Nanobody variants against a Polynucleobacter Rap1a domain protein

The starting design is a nanobody that rests all three CDR loops on its target, a Rap1a immunity protein domain-containing protein from an unclassified Polynucleobacter. All structures here are computer models, and all binding effects are predicted from them rather than measured.

Target: MKIIHIFSGLLMLLASQAAFSSMTVSNFENKSKTQSVDTYVLGLASGLNAANNALASNESTPLFCFPPFLKLSIANYKEIITLGIKDVSTNKLERQSLDIDPILLKKLIELYPCGYN

Starting binder: QVQLQESGGGLVQAGGSLRLSCTTSGRTDNIVILSWFRQAPGEEREFVGAIHPPLNDIDYADSVKGRFTISRDNAKNTFYLQMNSLKTEDTAVYYCAADVVEYRGRLVMTEYWGQGTQVTVSS

Predicted structure:
Amino acid sequence: MKIIHIFSGLLMLLASQAAFSSMTVSNFENKSKTQSVDTYVLGLASGLNAANNALASNESTPLFCFPPFLKLSIANYKEIITLGIKDVSTNKLERQSLDIDPILLKKLIELYPCGYN
Amino acid sequence: QVQLQESGGGLVQAGGSLRLSCTTSGRTDNIVILSWFRQAPGEEREFVGAIHPPLNDIDYADSVKGRFTISRDNAKNTFYLQMNSLKTEDTAVYYCAADVVEYRGRLVMTEYWGQGTQVTVSS
């Protein structure tokens, strides 16, 4: 009886933890020249870079590695997202509801893998 | 594996022009960045410019913007640096480099360099 109540409370906590808002492929493609897309992409890229740098600081392998001279603009990140979207599907209806966050990360790993070990 | 060979260096008068070529051999469909660097005697190697084939993007160091142009001929596997309005401070050994995505049990980035070509700009 106490175990059942504990599991019920845990299930409610897990449900409350799932409140994220992310940008879909549809929102990205239809609103690609808006400040709201630019702001989202900047935040996404900044968060990914911060997480990647934290891995390096803890002597872990980063997920992606830029050459030292490479400085990507917001426009470059948007172009990388576009390439990643095409890798998933060339059909707009099939890709509409997919989140761009994992699409960007996967494409960064593919384009900028870390050096040979 | 990618091999790079620069050519087209030489002696040129200030205000003149020169075109450098970088010929790539081996597998080229996995090149992510093609770059030009230069190194003057006693100095560190300096970024000049790069083309990012997947992004259709070309970037230049501020010191060469408006004077240098990067282009590519895929049929010849050749990558160019057109240098105009040359100055004596452009005197250096110029290197091409490629950053290449390879599979070695996992995806890795490998950097390849050419041997360099001398550019000398006289006043």

Numbering is sequential along each chain. The binder's CDR1 residue Ile33 and framework residues Phe37 and Phe47 gather around Phe69 in a target loop. In CDR2, Leu55 lies against the target's helical Glu79 and Ile80, and Asp57 hydrogen-bonds to target Asn76. In CDR3, Val101, Leu107 and Met109 meet the target's Pro113. Each mutant is built from the best design so far, the incumbent.

With aspartate in place of Ile33 and phenylalanine in place of Leu55, the binder's predicted hold on the target is far weaker. Ile33 covered target Pro67 and Phe69, and Leu55 met the helix. The mutant cannot be placed reliably, so a charge against nonpolar rings and crowding at the helix are only possible causes.

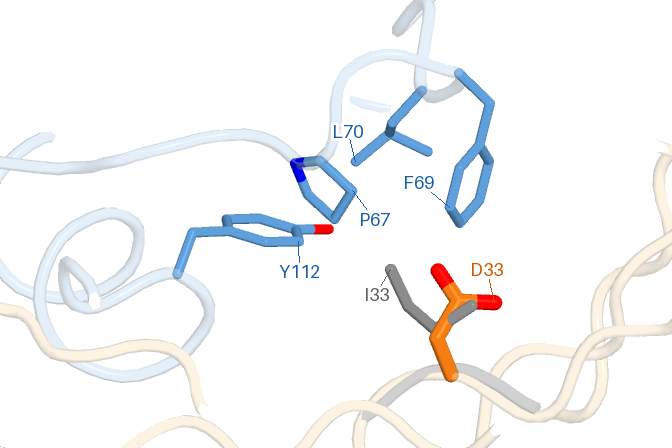
Aspartate (orange) in place of Ile33 (gray), overlaid on the incumbent's pose, with target Pro67, Phe69, Leu70 and Tyr112 (blue). The close-ups each come from a single predicted structure, whose polar contacts are dashed; the text counts only contacts that most of the models share.

Predicted affinity with leucine in place of both Arg106 and Val108 is greatly reduced. In CDR3, Arg106 grazed target Cys114 and Gly115, while Val108 rested on target Tyr116. No dependable pose emerges to show which edit does the harm.

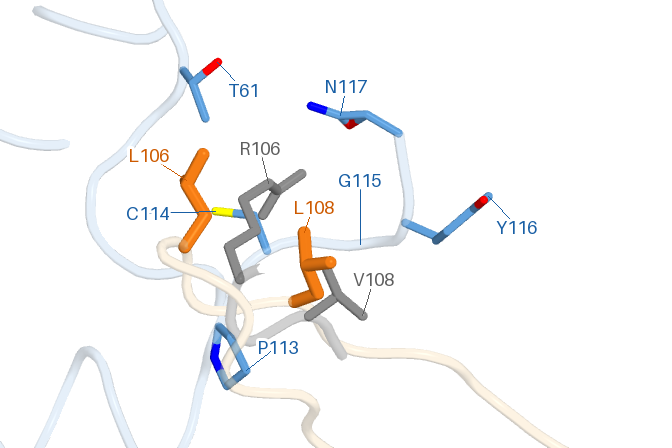
Leucines in place of Arg106 and Val108, overlaid on the incumbent's pose, near target Cys114, Gly115 and Tyr116.

Introduced together, arginine in place of Ala50 and tyrosine in place of Asp99 produce a predicted gain in binding, and this mutant becomes the incumbent. Both old side chains scarcely reached the target. Now Arg50 in CDR2 lies against target Phe69 and Leu70, and Tyr99 in CDR3 against target Pro67. Fuller coverage of this nonpolar loop probably outweighs the contacts lost elsewhere in CDR3, though neither edit can be credited alone.

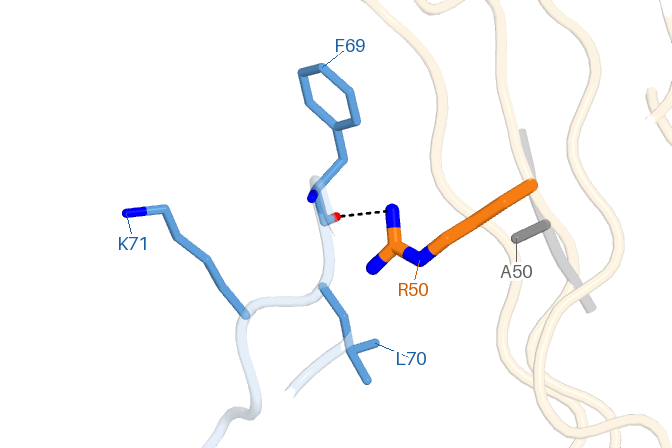
Arginine in place of Ala50, with target Phe69, Leu70 and Lys71.

The mutant with leucine in place of Pro53 is predicted to be the stronger binder and is carried forward. Neither residue keeps a steady contact with the target, so the contacts do not explain the gain. Removing proline's backbone constraint may let CDR2 settle differently.

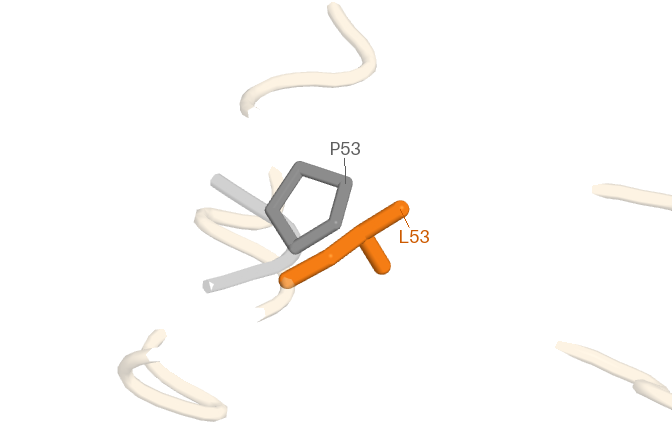
Leucine in place of Pro53, with no target residue near enough to draw.

For histidine in place of Ile33 and tyrosine in place of Val101, computed binding is far lower. In the incumbent, Ile33 touches target Phe69 and Leu70, and Val101 touches target Pro113. Larger, more polar rings may fit these sites poorly, but the mutant's placement is too uncertain to tell.

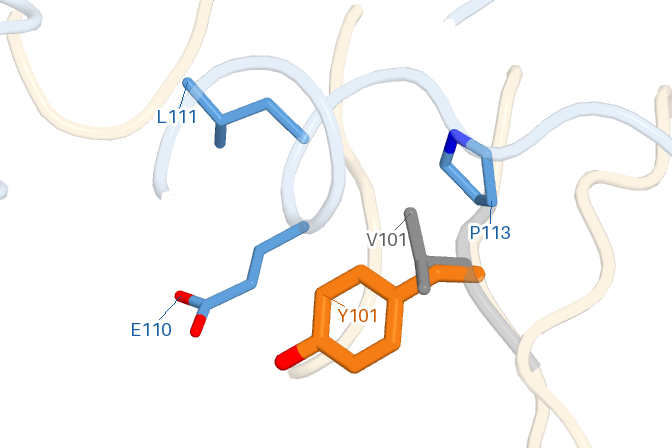
Tyrosine in place of Val101, overlaid on the incumbent's pose, with target Glu110, Leu111 and Pro113.

With aspartate in place of Ser35 and leucine in place of Pro54, the binder's modelled hold is weaker. Position 35 in CDR1 loses its light touch on target Phe69, and Leu54 only brushes target Leu111, where proline sat snugly. New hydrogen bonds from binder Arg50 to the target backbone apparently do not compensate.

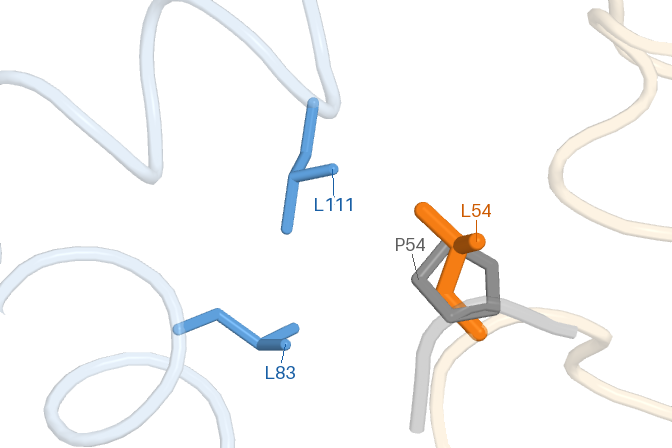
Leucine in place of Pro54, with target Leu83 and Leu111.

Expected affinity with threonine in place of Asp57 is reduced. Aspartate hydrogen-bonded to target Asn76, whereas threonine hardly reaches it. A carboxylate is a good partner for an amide, and this single edit suggests that the bond matters.

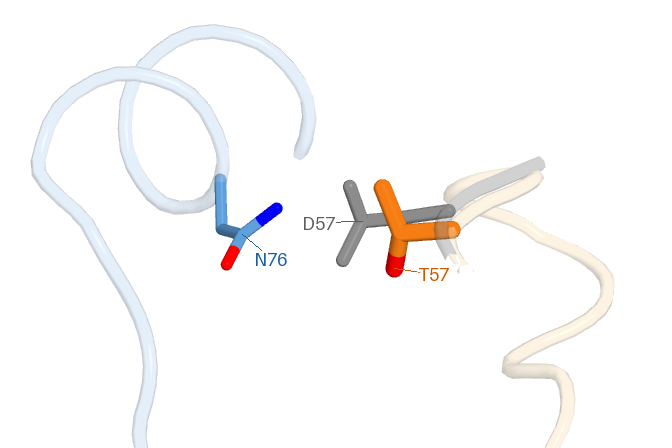
Threonine in place of Asp57, with target Asn76.

Introduced into the incumbent, tyrosine in place of Ile33 and leucine in place of Tyr99 produce a large predicted loss. Between them, the old residues covered target Pro67, Phe69 and Leu70. Moving the aromatic ring from one position to the other may spoil that fit, although there is no trustworthy pose to confirm it.

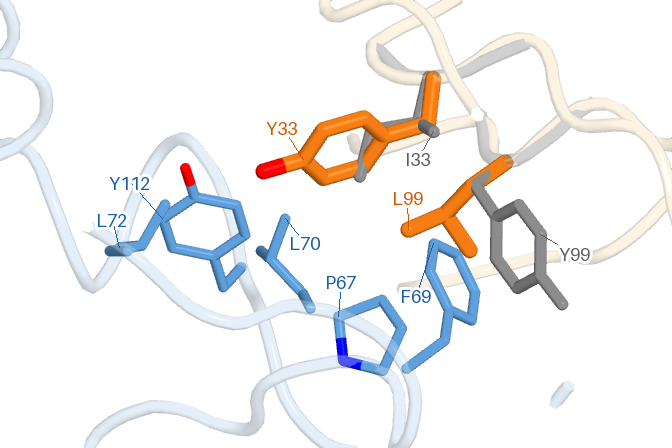
Tyrosine in place of Ile33 and leucine in place of Tyr99, overlaid on the incumbent's pose, near target Pro67, Phe69 and Leu70.

The mutant with asparagine in place of Asp57 and lysine in place of Val101 is predicted to be much the weaker binder. Asparagine, like threonine, loses the hydrogen bond to target Asn76. Lysine keeps contact with target Pro113 and also meets Leu111, but its charge beside these nonpolar residues may add a penalty.

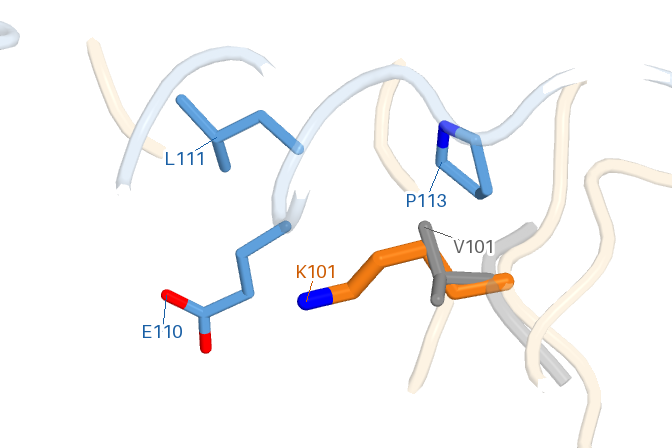
Lysine in place of Val101, with target Glu110, Leu111 and Pro113.

For isoleucine in place of Leu55, predicted binding is about steady, and the incumbent stays. Both isomers lie against target Asn76, Glu79 and Ile80. Isoleucine also reaches target Leu83, with no evident benefit.

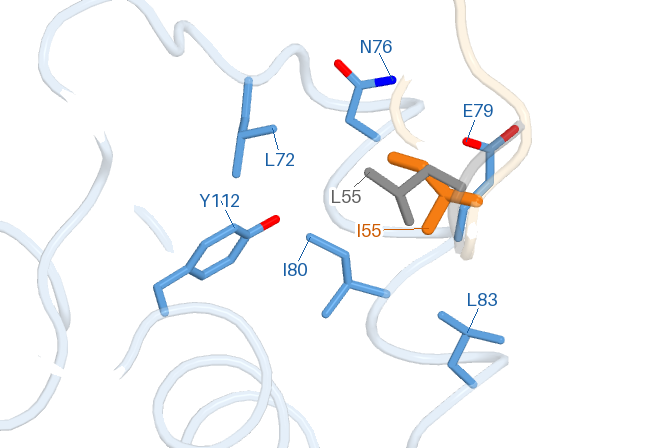
Isoleucine in place of Leu55, near target Asn76, Glu79, Ile80 and Leu83.

With leucine in place of Arg50 and glutamine in place of Arg106, the binder's predicted hold is stronger, and both edits are kept. Leu50 retains target Phe69 but lets go of Leu70. Gln106 loses arginine's hydrogen bond to the backbone of target Cys114 and only skims Gly115. These thinner contacts do not explain the gain. Perhaps leucine covers Phe69 without the cost of burying a charge, but the edits are not tested separately.

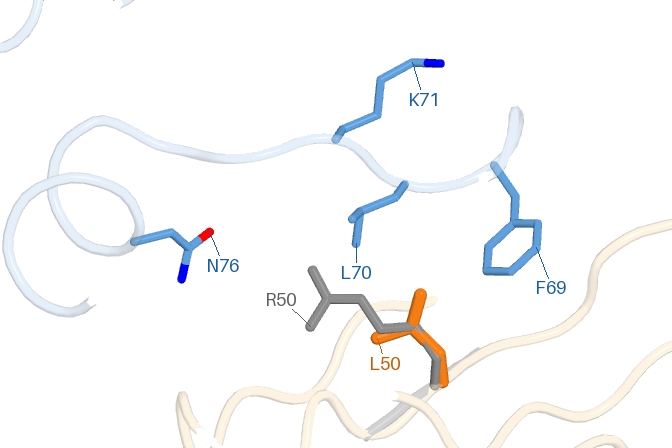
Leucine in place of Arg50, with target Phe69, Leu70, Lys71 and Asn76.

Computed affinity with asparagine in place of His52 and isoleucine in place of Thr110 is reduced. In CDR2, Asn52 preserves histidine's contact with target Leu70 and its hydrogen bond to target Tyr112. In CDR3, Ile110 lacks a hydroxyl and loses threonine's hydrogen bond to target Asn117. Binder Ile33, Leu50 and Tyr99 also slip off target Phe69, and either loss could contribute.

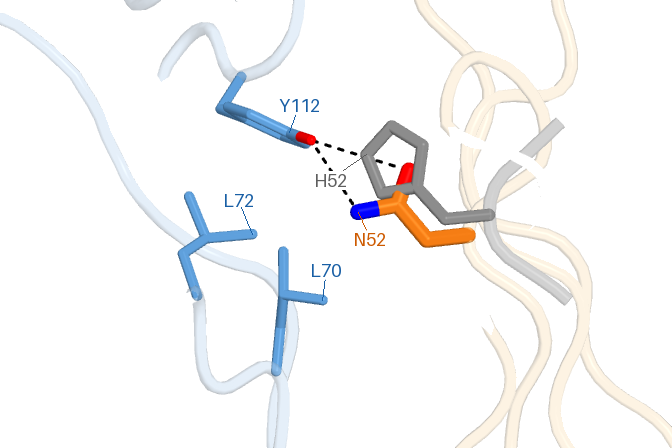
Asparagine in place of His52, with target Leu70, Leu72 and Tyr112.

Introduced into the present incumbent, isoleucine in place of Leu55 produces essentially no net change in predicted binding and is not kept. It meets target Asn76, Glu79 and Ile80 just as leucine does, so the helix seems to accept either branching pattern.

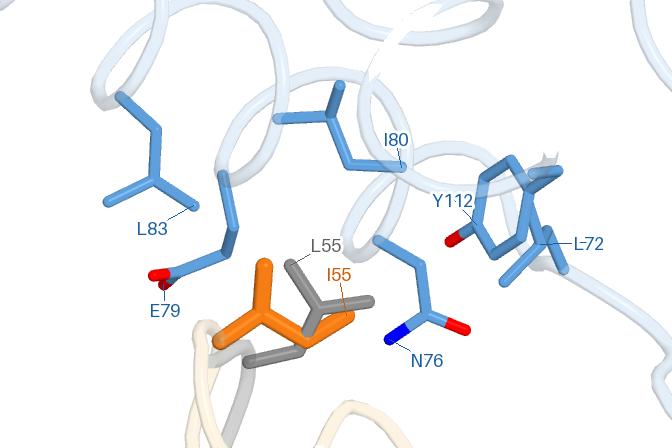
Isoleucine in place of Leu55, near target Leu72, Asn76, Glu79 and Ile80.

The mutant with isoleucine in place of both Leu50 and Val101 is predicted to be the weaker binder. Position 50 still meets target Phe69, and position 101 still meets target Leu111 and Pro113, so these contacts offer no explanation. Nearby, target Tyr112 loses packing from binder Met109 and gains it from binder His52, hinting at a shifted fit.

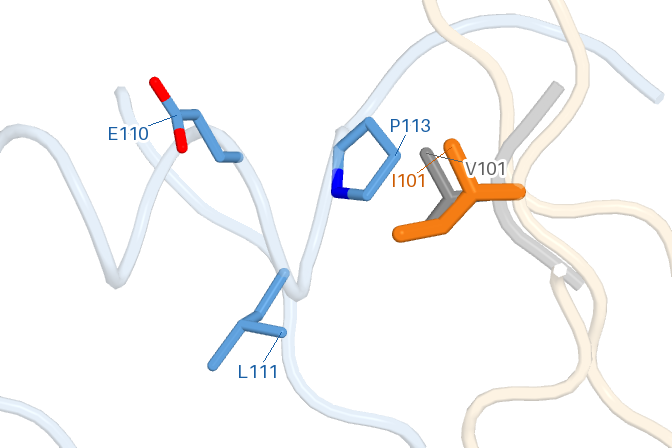
Isoleucine in place of Val101, with target Glu110, Leu111 and Pro113.

For alanine in place of Tyr99 and phenylalanine in place of Met109, modelled binding is far lower. Alanine is too short to reach target Pro67 and Phe69, and binder Ile33 and Leu50 lose Phe69 too. Phe109 keeps target Pro113 but trades Tyr112 for Pro67. Uncovering Phe69 is a plausible part of the cost.

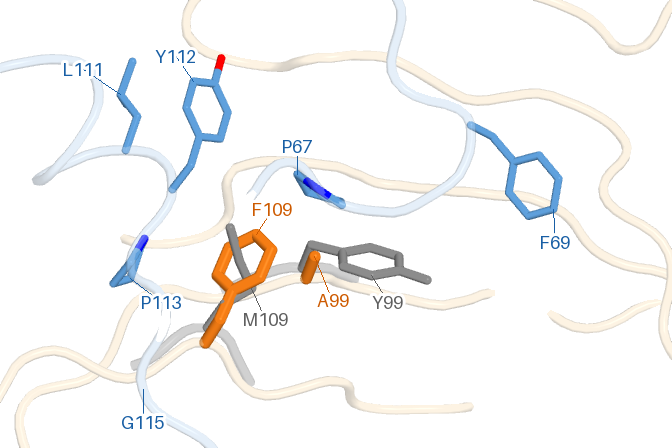
Alanine in place of Tyr99 and phenylalanine in place of Met109, near target Pro67, Phe69, Tyr112 and Pro113.

With isoleucine in place of Leu55 and valine in place of Tyr99, the binder's predicted hold is far weaker. Ile55 loses target Ile80, while Val99 keeps target Pro67 but not Phe69. Because Ile55 alone is about neutral in this incumbent, the loss points to position 99, where valine probably cannot span what tyrosine's ring does.

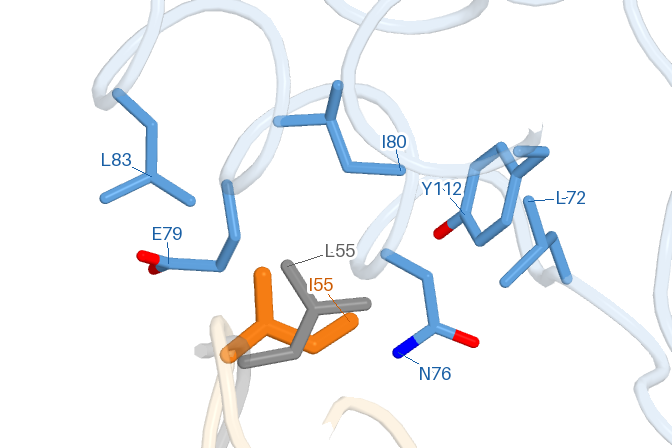
Isoleucine in place of Leu55, near target Asn76, Glu79 and Ile80.

Predicted affinity with methionine in place of His52 is about unchanged, and histidine stays. Methionine keeps target Leu70, gives up the hydrogen bond to target Tyr112, and reaches target Leu72 and Asn76. The added packing may roughly repay the lost bond.

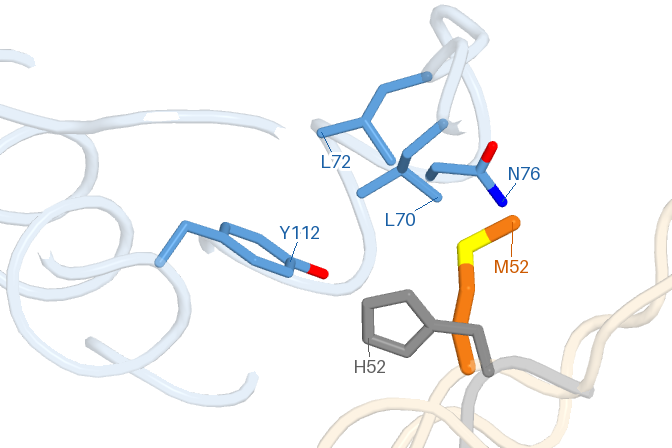
Methionine in place of His52, with target Leu70, Leu72, Asn76 and Tyr112.

The best design overall has leucine in place of both Ala50 and Pro53, tyrosine in place of Asp99 and glutamine in place of Arg106. Its interface is modelled with confidence, and its predicted binding is far better than the starting design's.

Final binder: QVQLQESGGGLVQAGGSLRLSCTTSGRTDNIVILSWFRQAPGEEREFVGLIHLPLNDIDYADSVKGRFTISRDNAKNTFYLQMNSLKTEDTAVYYCAAYVVEYRGQLVMTEYWGQGTQVTVSS

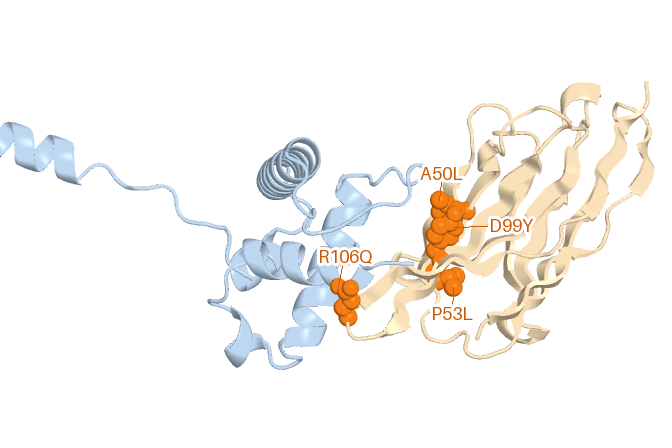
The final complex, with the target pale blue, the binder pale orange and the side chains that differ from the start as orange spheres.

The predictions favor a largely nonpolar enclosure for the target's Phe69, built from binder Ile33, Phe37, Phe47, Leu50 and the broad ring of Tyr99. Along the target helix they favor aspartate at binder position 57, bonded to target Asn76, and leucine or isoleucine at 55, while position 52 accepts histidine or methionine. Binder Pro54, Val101, Leu107 and Met109 supply nonpolar cover for target Leu111 through Pro113, and binder Thr110 hydrogen-bonds to target Asn117. Leucine is preferred to proline at binder position 53, apparently indirectly.

The predictions disfavor shrinking binder Tyr99 or giving up the bond made by Asp57. Charged or aromatic residues at binder positions 33 and 101 also look best avoided, although that evidence comes only from paired edits.